Scientist: An aspartate sits beside a largely hydrophobic, mostly helical patch on our target, an NYN domain-containing protein from Rhizophagus. The binder is a nanobody, numbered sequentially along its chain.

Target: MATVNEGLLRIGNWIIMFDLGATALRRSYGSHSRAYQDISQIMAYYGFVRIQYSVYRHPTGCPLMIACAAIINIRGLHWTAGNFQGNPHVREIRIAIQRSQAMVMTPFVRGGPLPFIPLW

Starting design: QVQLQESGGGLVQAGGSLRLSCAASGTISSLNTMGWYRQAPGKEREFVAAIFSFGLPRYADSVKGRFTISRDNAKNTVYLQMNSLKPEDTAVYYCAVKIGNLLTFTVYDYWGQGTQVTVSS

The two are predicted to dock like this:
Amino acid sequence: MATVNEGLLRIGNWIIMFDLGATALRRSYGSHSRAYQDISQIMAYYGFVRIQYSVYRHPTGCPLMIACAAIINIRGLHWTAGNFQGNPHVREIRIAIQRSQAMVMTPFVRGGPLPFIPLW
Amino acid sequence: QVQLQESGGGLVQAGGSLRLSCAASGTISSLNTMGWYRQAPGKEREFVAAIFSFGLPRYADSVKGRFTISRDNAKNTVYLQMNSLKPEDTAVYYCAVKIGNLLTFTVYDYWGQGTQVTVSS
Repeated sequence: MATVNEGLLRIGNWIIMFDLGATALRRSYGSHSRAYQDISQIMAYYGFVRIQYSVYRHPTGCPLMIACAAIINIRGLHWTAGNFQGNPHVREIRIAIQRSQAMVMTPFVRGGPLPFIPLW
Repeated sequence: QVQLQESGGGLVQAGGSLRLSCAASGTISSLNTMGWYRQAPGKEREFVAAIFSFGLPRYADSVKGRFTISRDNAKNTVYLQMNSLKPEDTAVYYCAVKIGNLLTFTVYDYWGQGTQVTVSS
């Protein structure tokens, strides 16, 4: 029987922060604006609201698993795992509830290993 | 394991239409994306369209306005309605399903065997 990660049930006003390789995206696809639009649509579906250009927050609170579901859908985009000449399309993406603790999701969205879920 | 069954390819004259279907069987989490890629001879496989389980569609620029992706979640089936077909659309079309698992933080990619679409002038 699989063990549920209890950290995924933690309710919070989760923040998703990212940094895209705009030059790499333009070289690969001719534009980087679609990448921001793709992320915006996924975030809106999960109830996240943009508070800065590349920062989204869940204003009413949700389980961490909802933030993770958003990231899984971001990984499902056709452009997130890629790069242009070694320059990644997603340079950084994190889930946080406060500045001092963040769950780094960058390797996962690039097609990499399972992230560690911190104790929050 | 997920198995994909594609159908609907064939030969059609330019300006015509085809509808592709891909049925996914097996255990599929609610965290999934279904879509289509294509590969023409001598070219790399390219993204055509995808649709999230919550219904949000996505299209490559080259097909936007001509192709429509849709899905039936009860049947785990994705459809690609291809209208105003051009000879440049000739390719093998591959169904793709990405399935996420929150318990293991994994994403599994499944691919169909491909179906040939040939557009003649």

How do they meet?

Colleague: The binder's CDR2 lies against the target's D38, Q41, I42, Y45 and L77, while CDR3 covers the region around C68, I72, R75 and F108. All structures and outcomes here are computed, and no experiment supports them.

Scientist: What does L103->G in the binder's CDR3 do?

Colleague: It ranks lower than the starting design, so the leucine stays. The model cannot place the variant reliably. L103 has no consistent contact with the target, so contacts don't explain the drop, though glycine may make the loop too flexible.

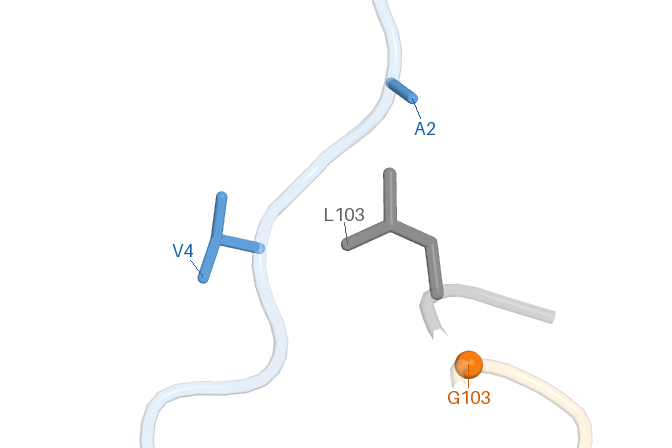
L103->G overlaid on the earlier pose near target A2 and V4, with the old side chain gray, the new one orange and target residues blue. These views use one predicted model apiece and draw its polar contacts as dashes; the text counts only contacts that most of the models share.

Scientist: And L102->K, next door?

Colleague: Computed binding goes down sharply. L102 rests against the target's C68, A69 and I72, whereas the lysine variant finds no dependable pose. That nonpolar surface probably offers nothing to compensate for burying a charge. Leucine is kept.

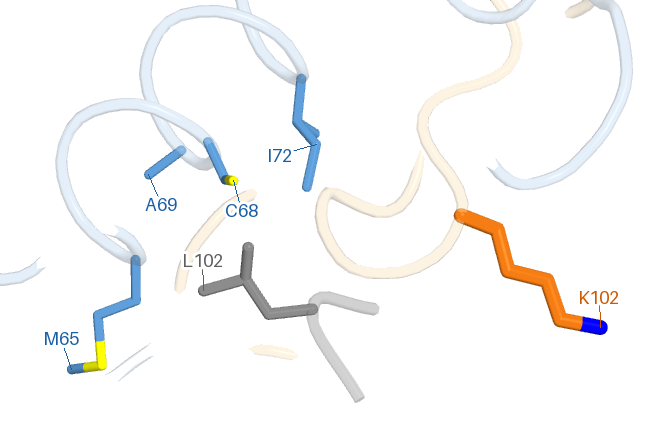
L102->K overlaid on the earlier pose, with target M65, C68, A69 and I72.

Scientist: How about F52->Y together with S53->K in CDR2?

Colleague: The pair ranks lower and is dropped. F52 nestles among the target's I42, N73 and L77, and S53 makes no lasting contact. With both changed, the placement becomes uncertain. The added hydroxyl may fit poorly, or the lysine may disturb the loop, but this variant cannot separate the two.

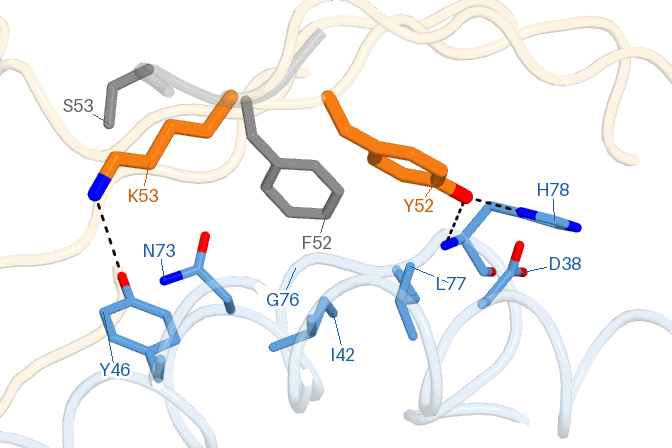
F52->Y and S53->K, with target residues including I42, N73 and L77.

Scientist: What happens with F54->A in the same loop?

Colleague: That variant is much less likely to bind, by the model, so F54 remains. Its ring lies against the target's Y45, and with alanine there is no trustworthy pose. A methyl group presumably cannot replace the broad contact between two aromatic rings.

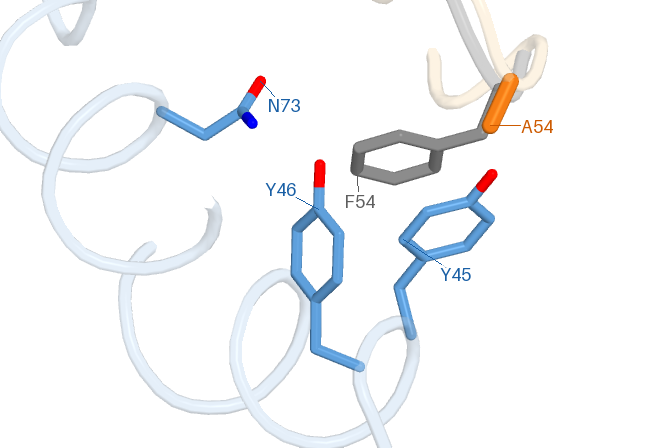
F54->A, with target Y45, Y46 and N73.

Scientist: And Y59->F, toward the end of CDR2?

Colleague: It ranks about the same. Either ring only grazes the target's R34, which suggests the hydroxyl contributes little here. The starting design is still the best design so far.

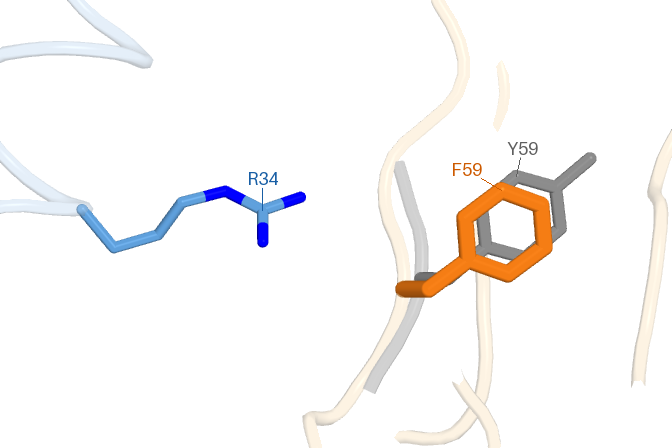
Y59->F beside target R34.

Scientist: What about L56->Y, also in CDR2?

Colleague: Computed binding goes up by a large margin. Leucine contacts only the target's Q41. Tyrosine keeps that contact, extends to D38 and hydrogen bonds to it, while the binder's F54 gains contact with I42. A hydroxyl at the tip of a rigid ring suits a carboxylate partner, and may help seat the whole loop. This becomes the best design so far.

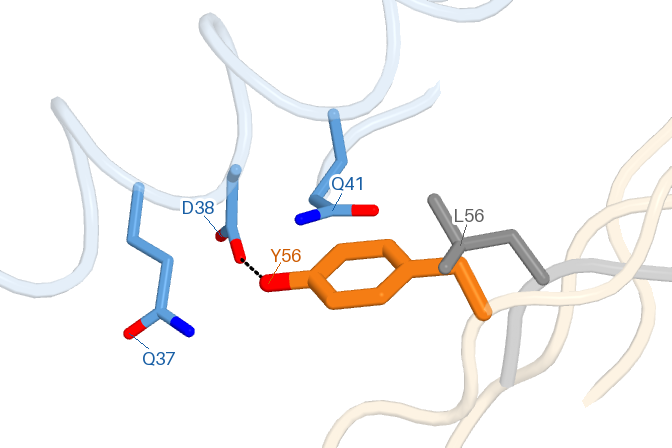
L56->Y, with target Q37, D38 and Q41.

Scientist: On that background, how does F54->L fare?

Colleague: It ranks far lower. F54 now spans the target's I42 and Y45, and the leucine variant has no reliable placement. Since alanine also does badly, the position seems to need the size or flat face of a ring as well as hydrophobicity. F54 stays.

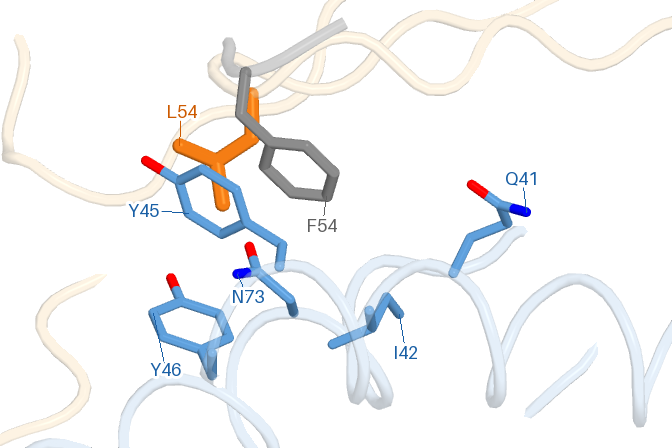
F54->L overlaid on the earlier pose, with target residues including I42 and Y45.

Scientist: What does Y56->F do?

Colleague: By the model, it is far less likely to bind. The ring still lies against the target's D38 and Q41, but the hydrogen bond is gone, and the binder's F105 also loses contact with I117. The mutation removes only the hydroxyl, which points to that hydrogen bond as a major part of tyrosine's advantage. Y56 is retained.

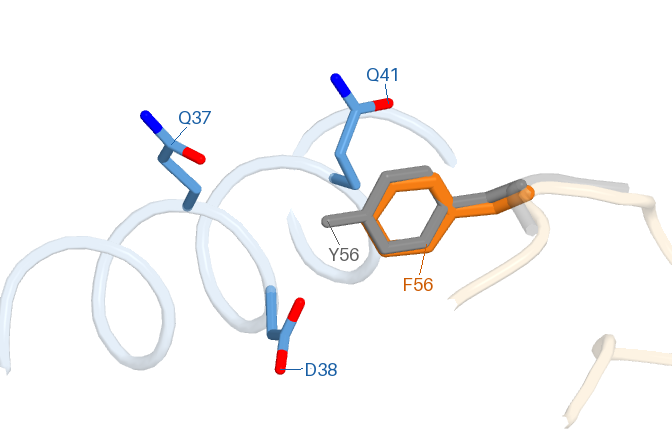
Y56->F, with target Q37, D38 and Q41.

Scientist: And Y56->N combined with F105->Y in CDR3?

Colleague: Computed binding falls steeply, and neither is kept. The model no longer settles on a pose. Asparagine can donate a hydrogen bond, but may be too short to reach the target's D38. The binder's F105 sits among the target's C68, M105, F108, L114 and I117, where a hydroxyl could be unwelcome. Either mutation could be responsible.

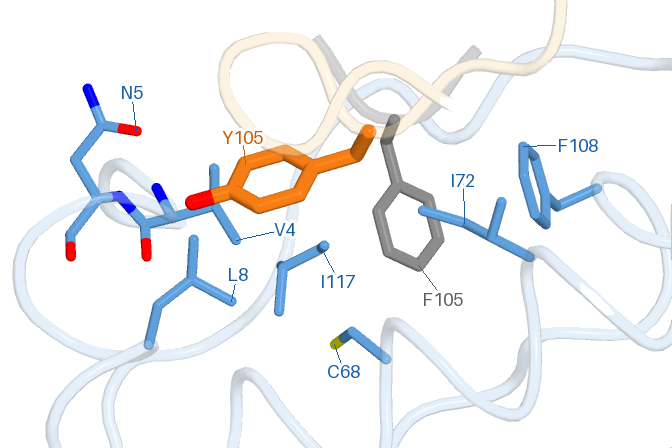
F105->Y from this pair, overlaid on the earlier pose, with target residues including C68, F108 and I117.

Scientist: How about F105->M alone?

Colleague: This one ranks higher and becomes the best design so far. Methionine contacts the target's C68 and I72, giving up the ring's contacts with the target's M105, F108, L114 and I117. That narrower reach doesn't explain the gain. Perhaps a flexible nonpolar chain fits this surface more easily than a rigid ring.

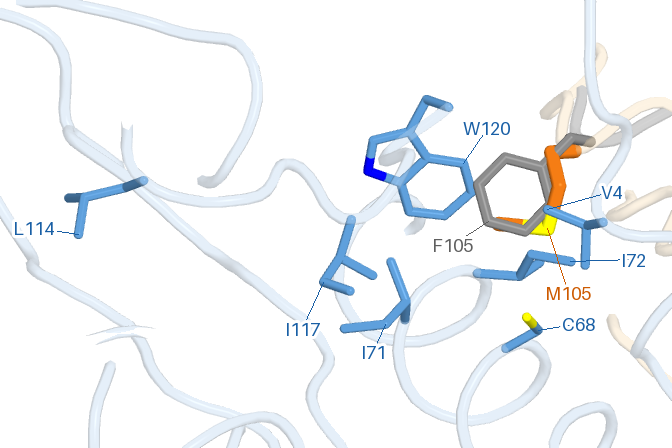
F105->M, with target residues including C68, I72, L114 and I117.

Scientist: With methionine in place, what does Y56->L do?

Colleague: The reversion ranks much lower. Leucine keeps the target's Q41 but loses both the packing and the hydrogen bond with D38, and the binder's F54 slips off I42. The binder's R58 does come into contact with D38, apparently without making up the loss. Tyrosine stays.

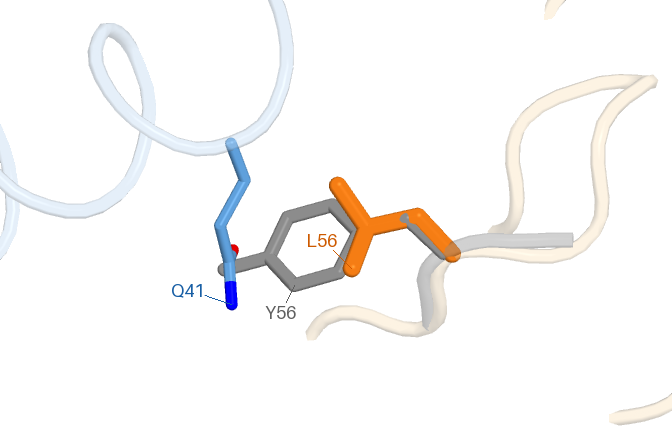
Y56->L near target Q41, with the old binder overlaid on the new pose.

Scientist: What about I99->V with V107->Y, both in CDR3?

Colleague: Together they make the design more likely to bind, by the model, and both carry forward. Position 99 has no stable target contact with either residue. V107 touches only the target's R75, whereas tyrosine also reaches I72 and F108. Elsewhere, the binder's L31 gains I72, and its M105 moves from C68 and I72 to I117. A ring that can lie along an arginine and meet nonpolar neighbors is a plausible explanation, but neither mutation appears alone to settle the credit.

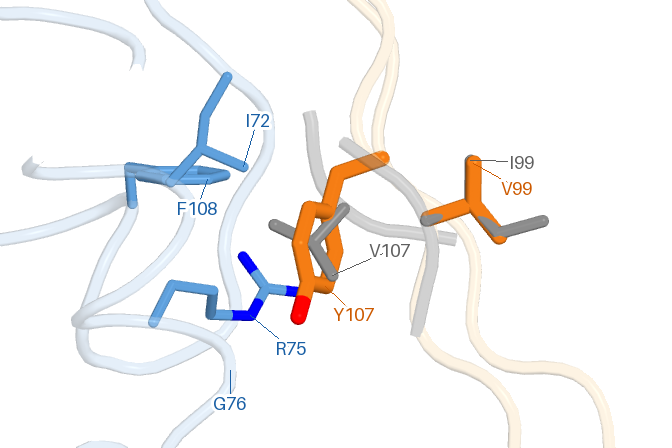
V107->Y and I99->V, with target I72, R75, G76 and F108 and the old binder overlaid on the new pose.

Scientist: And Y56->Q with G100->F in CDR3?

Colleague: Computed binding goes down a long way, so both are discarded. G100 just brushes the target's I72, Y56 hydrogen bonds to D38, and the variant has no convincing pose. Glutamine may not reproduce tyrosine's geometry, and phenylalanine may crowd the interface or strain the loop. Their effects can't be told apart.

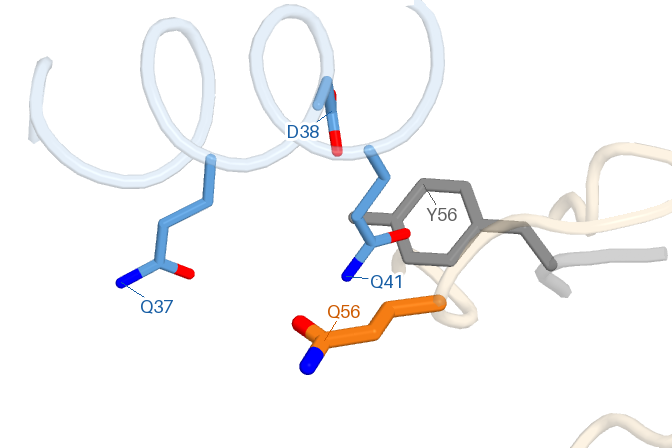
Y56->Q from this pair, with target Q37, D38 and Q41.

Scientist: How does Y56->F with Y107->S fare?

Colleague: It ranks far below the best design so far, which stands. The pose becomes uncertain. Phenylalanine cannot hydrogen bond to the target's D38, and serine is probably too small to span I72, R75 and F108. Y56->F is already very costly alone, so this says little about serine itself.

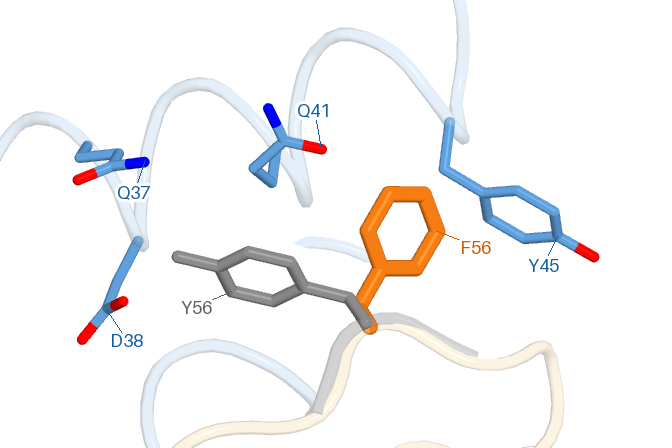
Y56->F from this pair, overlaid on the earlier pose, with target Q37, D38, Q41 and Y45.

Scientist: What does L102->Y in CDR3 do?

Colleague: The model makes it much less likely to bind, and leucine is kept. L102 now fits against the target's M65, C68, A69 and I72, while the tyrosine variant cannot be placed with confidence. Taken with lysine, this suggests a snug nonpolar spot that tolerates neither charge nor a larger ring with a polar tip.

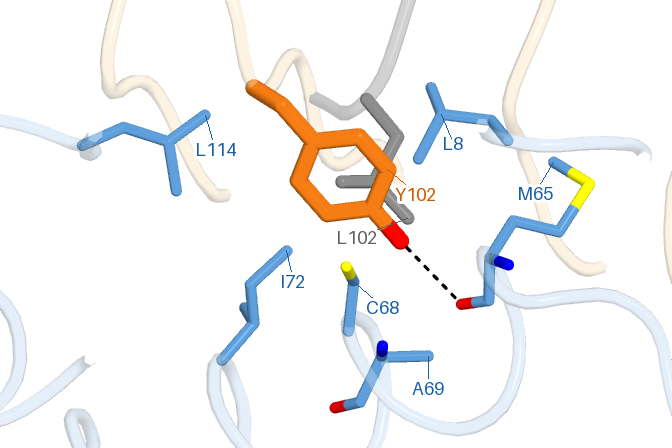
L102->Y, with target residues including M65, C68, A69 and I72.

Scientist: And T106->R in the same loop?

Colleague: Computed binding drops heavily, so threonine remains. T106 only skims the target's L114, and the arginine variant yields no reliable pose. So light a contact doesn't account for the loss, though a long, charged chain may be awkward beside that nonpolar loop.

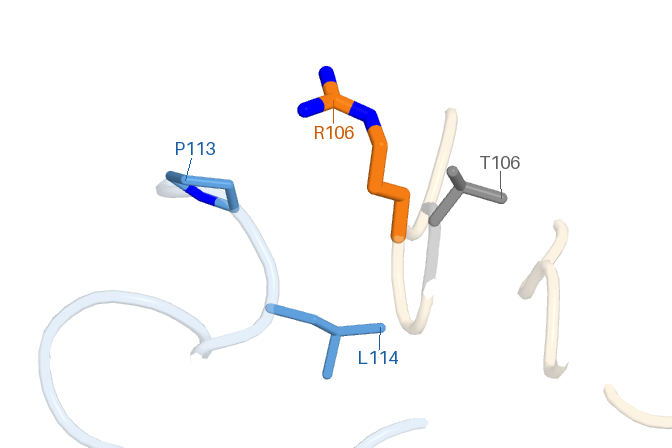
T106->R overlaid on the earlier pose, with target P113 and L114.

Scientist: Which design is best overall?

Colleague: The one carrying L56->Y, I99->V, F105->M and V107->Y. It ranks far higher than the starting design, and its interface is predicted with confidence.

Final design: QVQLQESGGGLVQAGGSLRLSCAASGTISSLNTMGWYRQAPGKEREFVAAIFSFGYPRYADSVKGRFTISRDNAKNTVYLQMNSLKPEDTAVYYCAVKVGNLLTMTYYDYWGQGTQVTVSS

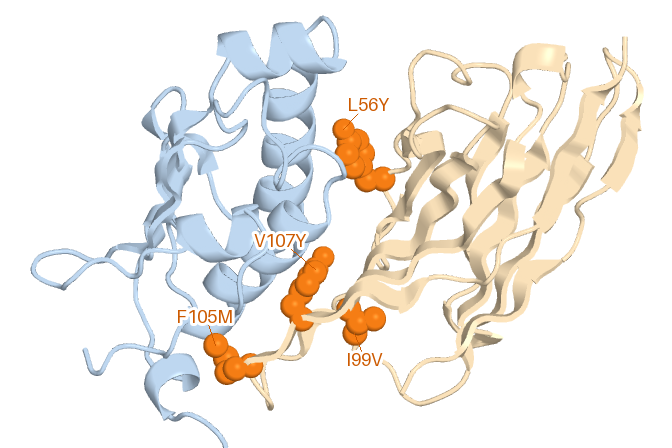
The final complex, with the target pale blue, the binder pale orange and side chains that differ from the start as orange spheres.

Scientist: So what does this target want from a binder?

Colleague: In CDR2, the predictions most clearly favor tyrosine at binder position 56, lying against the target's Q41 and hydrogen bonding to D38. They also favor phenylalanine at 54, against I42 and Y45. The binder's F52 meets I42, N73 and L77, though it is never changed alone.

In CDR3, they favor leucine at 102 for the nonpolar surface of M65, C68, A69 and I72, and methionine over phenylalanine at 105, where it ends up against L114 and I117. Tyrosine at 107, alongside valine at 99, is favored across I72, R75 and F108. At the edge, the binder's D61 forms a salt bridge with the target's R34, and Y59 makes a backbone hydrogen bond with it, although the importance of those bonds is untested.

The predictions argue against losing the hydroxyl at 56, shrinking the ring at 54, and putting lysine or tyrosine at 102. They also disfavor glycine at 103 and arginine at 106, so even positions with little target contact need care.